A phenylalanine sits on a loop of the Streptomyces ricin B lectin domain-containing protein, within a site formed mostly by loops that mix nonpolar, polar and charged side chains. Variants of a 65-residue helical minibinder were compared at this site, each against the best design so far, termed the reference. All structures and outcomes were computed, so they describe the quality of a modelled interface and rest on no experiment.

Target sequence: MGRAAEPTKRAAVGPFQVRNQGTGRCMGMPAGDDRMRVWNCTSEPYQLWDLIADGRGAYHMVTRRDGRCLAGYAQGPSGWATWLSDCDRSFTNVDQLWYVDPAHSADPARIANLFGRVLEPDRGWGGANESPVVTNDNQGLPHQKWPLIYGP

Starting binder: MDFLELVKDEEEQKEFGKAMLNAETKEDLEEILSKLKEKYPEHDVDEVVEDMMSNMGGKYEKLIK

Predicted starting complex, target first:
């Protein structure tokens, strides 16, 4: 097990596909890409995620591809890109903390950052495969809802 | 109006973010709001922050109880 066994106080929940309600596509970043996009859904590791609670109501969203965390510039303007970064072990990097409910919530399909912006596929792409995943103002639209589908 | 349209200074945004991240009680939230109201008395700070928090699910529920 090595020294990385020390996240014992934070159990992972998963794996999930993070499926976009409005497009039917799944969030992921395959090897070689430099930003998060939605794709036709598969069971490939780059489309599978574990959630690790920060203990304060948010989660790291950790890709099964390589163990990195979903990141986005929390203070950025509407439409800002998202990507993968090495997970911050202190759980204090607000760019990697996401408000999502793996079991159930009052607004169960949105994934929000600390400033209340939510994930969506870039609307300029018209719902296409490979649309970048960005953060934007929440309007409660289907493409801003992401059912978590317990994976294979 | 969202929070980032109200508070444009990057360091103020970072300070707010740290405070919200560490807030555990309604009293913690009320103190954060009180400080914002002093700086932005012409805005409905309560509405801006409550709208932002409505996207935070269970954390929001804990802080308003």
């Amino acid at each position: 097990m090595g020294r990385a066994a020390e996240p014992t106080k934070r159990a992972a929940v998963g794996p999930f596909q993070v499926r976009n309600q409005g497009t039917g596509r799944c969030m992921g970043m395959p090897a070689g890409d430099d930003r998060m996009r939605v794709w036709n859904c598969t069971s490939e590791p780059y489309q599978l995620w574990d959630l690790i609670a920060d203990g304060r109501g948010a989660y790291h969203m950790v890709t099964r591809r390589d163990g990195r965390c979903l990141a986005g510039y929390a203070q950025g303007p509407s439409g800002w890109a998202t990507w993968l970064s090495d997970c911050d072990r202190s759980f204090t990097n607000v760019d990697q903390l996401w408000y999502v409910d793996p079991a159930h919530s009052a607004d169960p399909a949105r994934i929000a950052n600390l400033f209340g912006r939510v994930l969506e596929p870039d609307r300029g792409w018209g719902g296409a495969n490979e649309s970048p995943v960005v953060t934007n103002d929440n309007q409660g639209l289907p493409h801003q809802k992401w059912p978590l589908i317990y994976g294979p | 109006m969202d929070f980032l349209e109200l508070v444009k200074d990057e360091e103020e945004q970072k300070e707010f973010g740290k405070a919200m991240l560490n807030a555990e009680t309604k009293e913690d939230l009320e103190e954060i709001l009180s400080k914002l109201k002093e700086k932005y008395p012409e805005h409905d700070v309560d509405e801006v922050v409550e709208d932002m928090m409505s996207n935070m699910g269970g954390k929001y529920e804990k802080l308003i109880k």

In the starting model, binder residues F3, L4, F16 and M52 gathered around that phenylalanine, target F115. Binder E10 and Q13 engaged target Q75, while binder L21 lay against target R56, T92 and L97.

With Q13I+K14R, predicted binding was reduced. In helix 1, isoleucine reached target F115 but could not keep the glutamine's hydrogen bond to target Q75, and the backbone hydrogen bond between binder E10 and Q75 also disappeared. Position 14 only grazed Q75 with either side chain, so the lost polar contacts were the likelier cause.

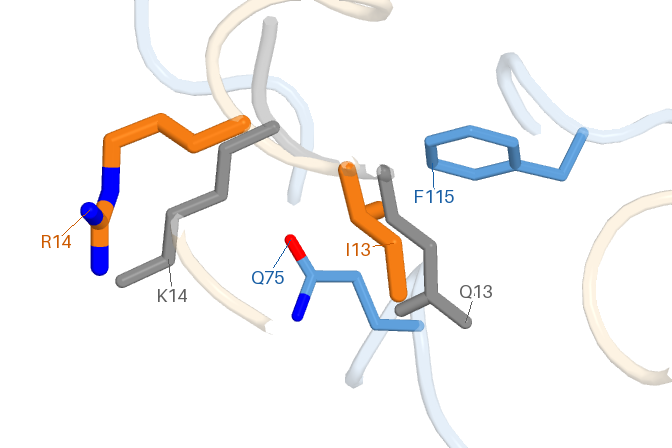
Q13I+K14R beside target Q75 and F115, with old side chains in gray, new ones in orange and target residues in blue. Each close-up shows one of several predicted models, with close polar atoms joined by dashes; the text counts only contacts that most of the models share.

The G17E+E61N design scored far below the reference. No reliable complex was obtained, leaving only the earlier geometry to interpret. Binder G17 lay just at target L114 and F115, where a glutamate would probably crowd a charge against nonpolar groups; E61, in helix 4, had no persistent contact.

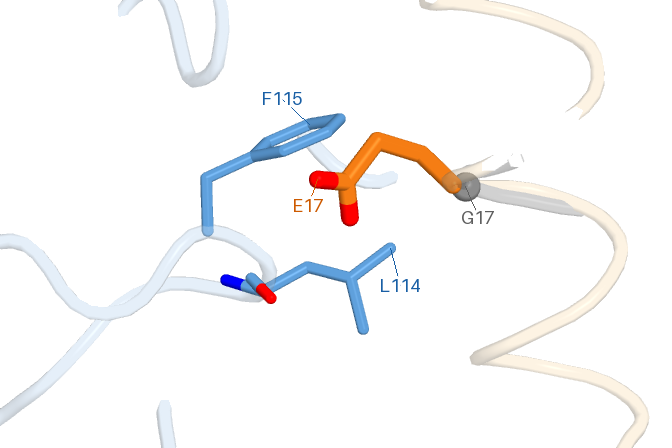
G17E superimposed on the reference pose, near target L114 and F115.

Predicted binding was much weaker for L4P+L21D, and the binder could not be placed with confidence. L4 had rested on target Q75, F115 and R117, and L21 on the patch around target L97. Proline restricts the backbone and aspartate is costly to bury, so either swap could have been responsible.

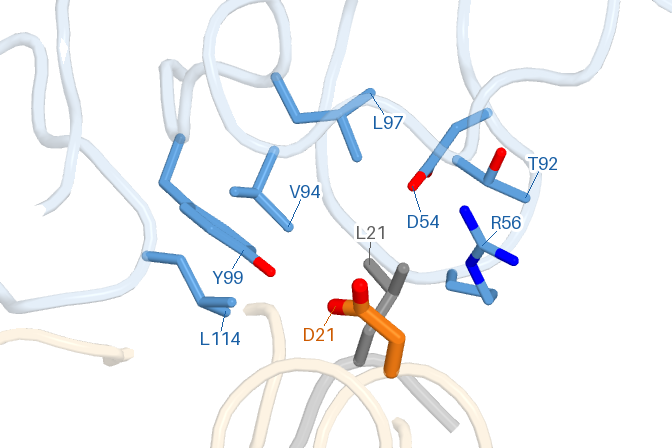
L21D overlaid on the reference pose, among target R56, T92, L97 and Y99.

L4P+Q13R+N55F was predicted to be very harmful, with no dependable binding mode. Besides altering L4 and Q13, it removed a loop asparagine that had hydrogen-bonded to target N138 and the backbone of G116. A phenyl ring cannot replace those bonds, although its share of the damage was not isolated.

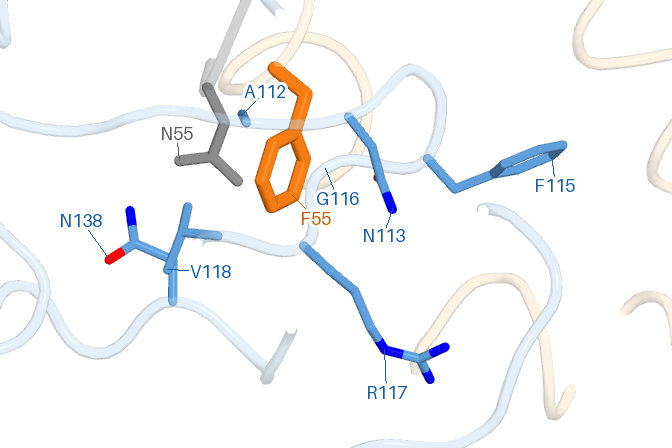
N55F placed on the reference pose, near target G116, R117 and N138.

M20I+N22D improved predicted binding and became the reference. Binder N22 had merely brushed target R56, whereas aspartate formed a salt bridge with it. Position 20 remained marginal to target L114, which made charge pairing the more plausible explanation. Elsewhere, binder N55 gained a hydrogen bond to target R110, and binder F16 left F115.

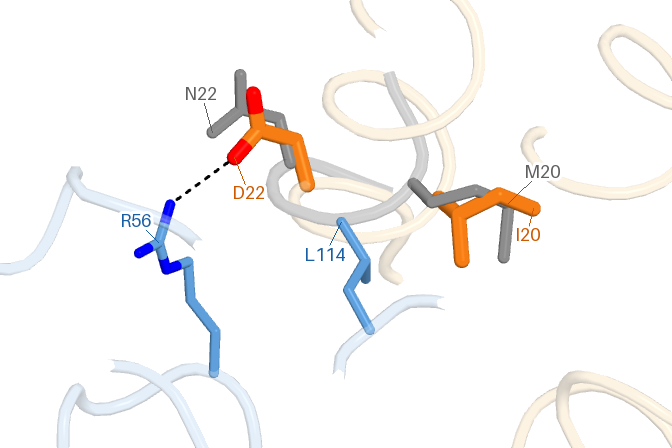
N22D and M20I with target R56 and L114.

E10M+L21H+D22W scored above the reference and was carried forward. Histidine, a ring that can both pack and hydrogen-bond, lay against target R56, A58, Y99 and L114 and bonded to D54 and Y99. Tryptophan exchanged the salt bridge for packing against target R56 and T92, and methionine added contact with target Y73. No single swap could be credited.

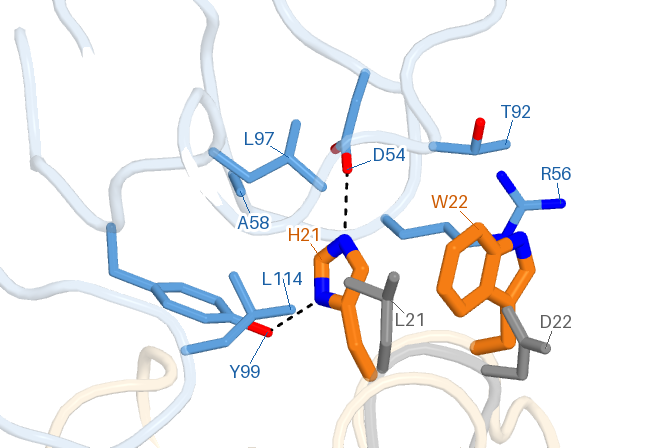
L21H and D22W among target D54, R56, T92 and Y99.

For Q13M+K18E+M52R, predicted binding was sharply reduced and the complex was uncertain. In the reference, Q13 had hydrogen-bonded to target Q75, K18 had leaned on target V94, and M52, in helix 3, had covered F115. Losing the amide and placing new charges at nonpolar contacts may all have contributed.

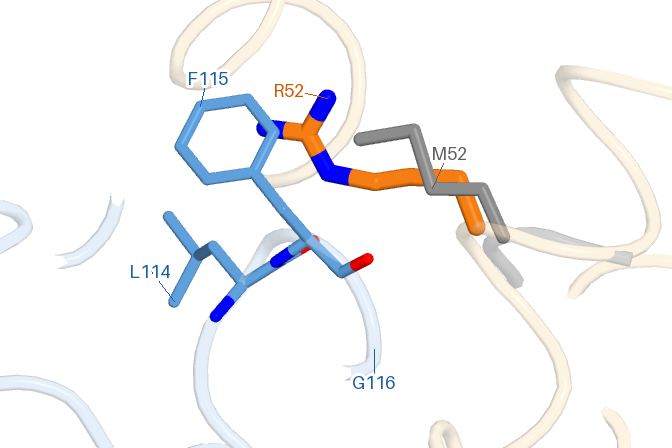
M52R superimposed on the reference pose, beside target L114, F115 and G116.

E24N+M52F also scored far below the reference, without a trustworthy pose. Since binder E24 had hardly reached target R56, suspicion fell on position 52. A rigid ring may not fit against F115 where flexible methionine did, despite being hydrophobic.

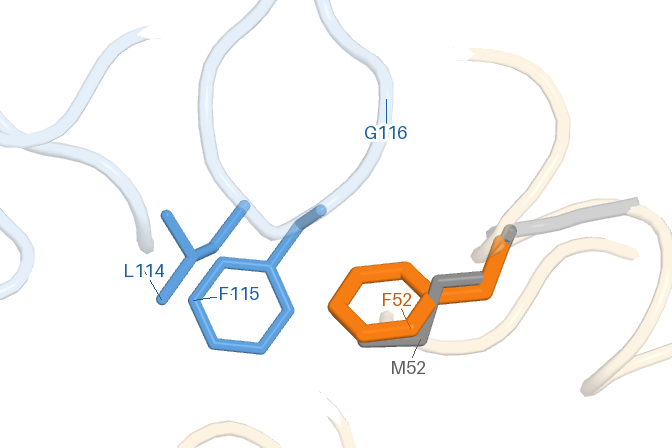
M52F overlaid on the reference pose, beside target L114, F115 and G116.

Predicted binding was stronger with M10E+K18L, which became the reference. The restored glutamate gave up target Y73 but kept the backbone hydrogen bond with Q75. Leucine took over the contact with target V94, plausibly a better match for valine than charged lysine. Binder N55 also regained hydrogen bonds to target G116 and N138.

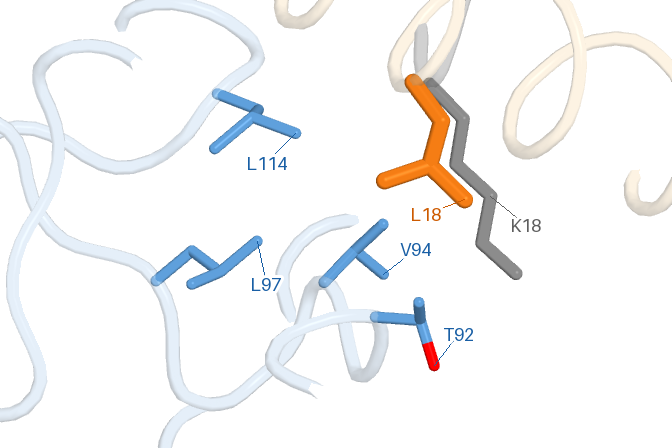
K18L near target T92, V94, L97 and L114.

E24D+M52R was predicted to be strongly harmful. Aspartate preserved the salt bridge that E24 now made with target R56, while arginine still touched F115 and added a hydrogen bond to the backbone of target L114. These contacts did not explain the loss, though partial burial of the arginine's charge might.

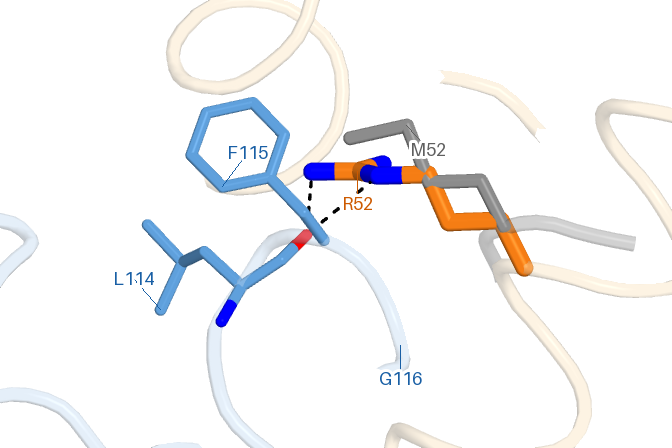
M52R against target L114, F115 and G116.

The combination F3L+E10V+H21S greatly weakened predicted binding, and no settled complex emerged. Serine was probably too small to fill the histidine's place between target R56, Y99 and L114. The design also removed an aromatic partner of F115 and put a poor helix former at position 10, so the cause remained ambiguous.

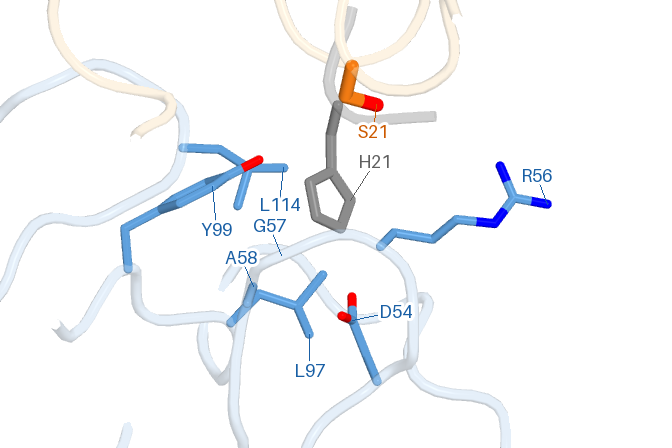
H21S placed on the reference pose, among target D54, R56, Y99 and L114.

H21L+W22D+S34A left predicted binding about unchanged, and the reference was retained. Leucine lost the hydrogen bonds to target D54 and Y99 but still lay against R56 and Y99. Aspartate restored its salt bridge with R56 as binder E24 lost its own, and position 34 stayed off the interface. The histidine's hydrogen bonds thus appeared dispensable, at least alongside D22.

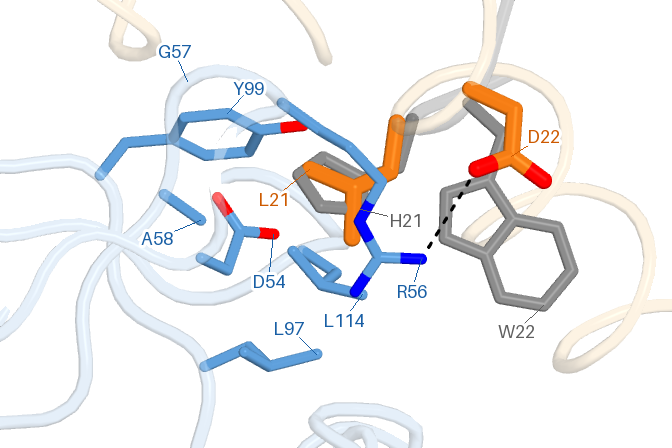
H21L and W22D near target D54, R56 and Y99.

With L4F+H21K+N55L, the design fell far below the reference and had no reliable placement. Leucine could not reproduce the hydrogen bonds of N55 to target R110, G116 and N138. Lysine would bring a positive charge beside target R56, and phenylalanine extra bulk beside F115; any of these might have mattered.

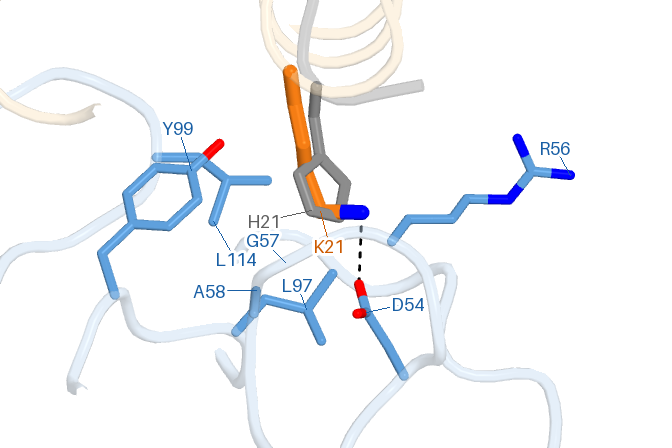
H21K among target D54, R56, Y99 and L114.

E10D+E24R was predicted to be harmless but did not displace the reference. Aspartate kept the backbone hydrogen bond with target Q75. Arginine replaced the salt bridge to target R56 with packing between like charges, suggesting that this bridge contributed little.

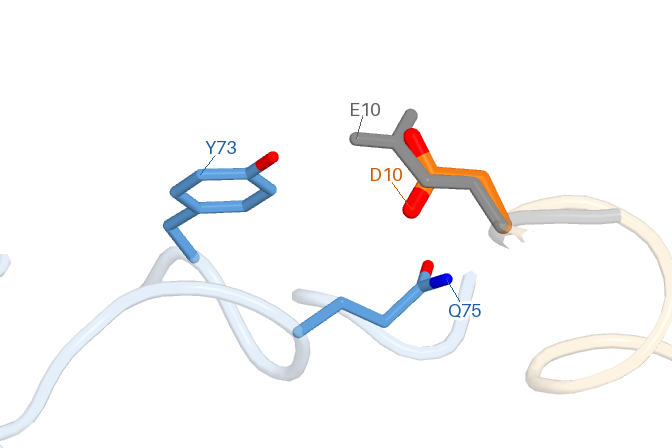
E10D beside target Y73 and Q75.

Q13R+H21L gave weaker predicted binding. Arginine lay against target Q75 and F115 without the glutamine's hydrogen bond, and leucine lost the bonds to target D54 and Y99. Because H21L had been tolerated in another combination, and the Q13I design had also suffered, position 13 was the likelier source.

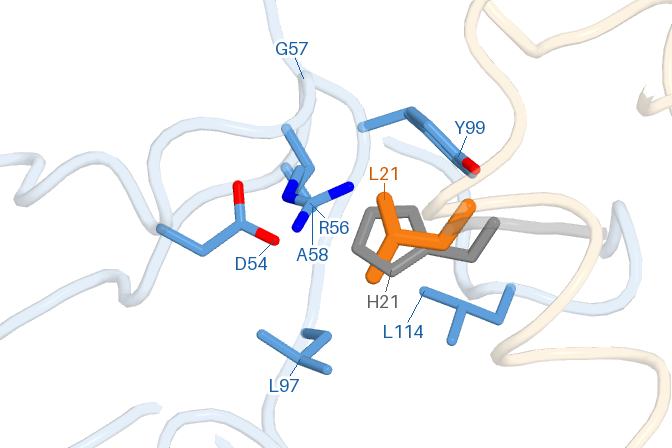
H21L among target D54, R56, A58 and Y99.

For E10T+G17L+H21W, predicted binding was greatly reduced, and the binder's position was unresolved. Position 10 had accepted several side chains, so crowding elsewhere seemed more probable. Leucine added bulk where glycine had approached target L114 and F115, and tryptophan may have overfilled the histidine's site.

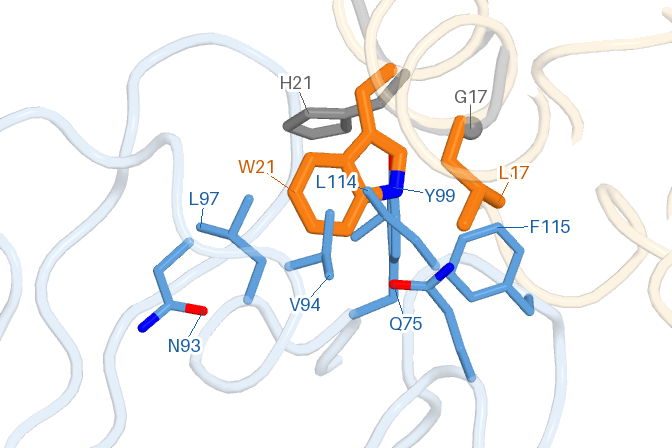
H21W and G17L superimposed on the reference pose, near target L97, Y99, L114 and F115.

The best design overall carried K18L+M20I+L21H+N22W relative to the start. It scored far above the starting binder, and its interface was predicted with confidence.

Final binder: MDFLELVKDEEEQKEFGLAIHWAETKEDLEEILSKLKEKYPEHDVDEVVEDMMSNMGGKYEKLIK

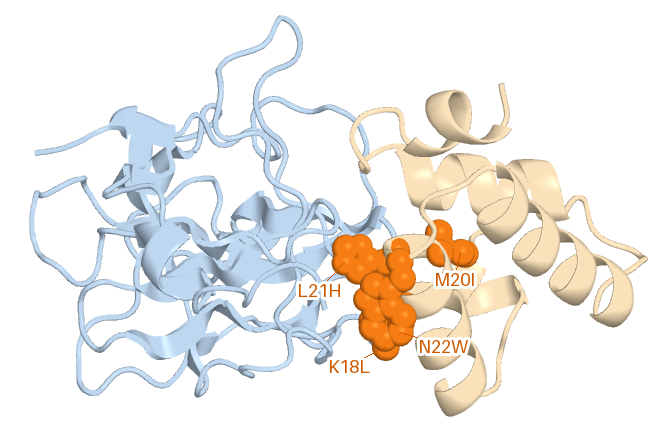
The whole final complex, with the target in pale blue, the binder in pale orange and side chains differing from the start as orange spheres.

Taken together, the predictions favored nonpolar cover for target F115 from binder F3, L4 and a flexible M52, with leucine at position 18 against target V94. They favored histidine or leucine at position 21, near target Y99, and tryptophan or aspartate at 22, against target R56. Hydrogen-bonding amides were preferred at position 13, facing target Q75, and at 55, facing target R110, G116 and N138, whereas positions 10 and 24 were permissive. Although swaps were always tested in combination, the patterns to avoid appeared to be bulk at G17, arginine or a rigid ring at 52, loss of either amide, and a charged, very small or oversized side chain at 21.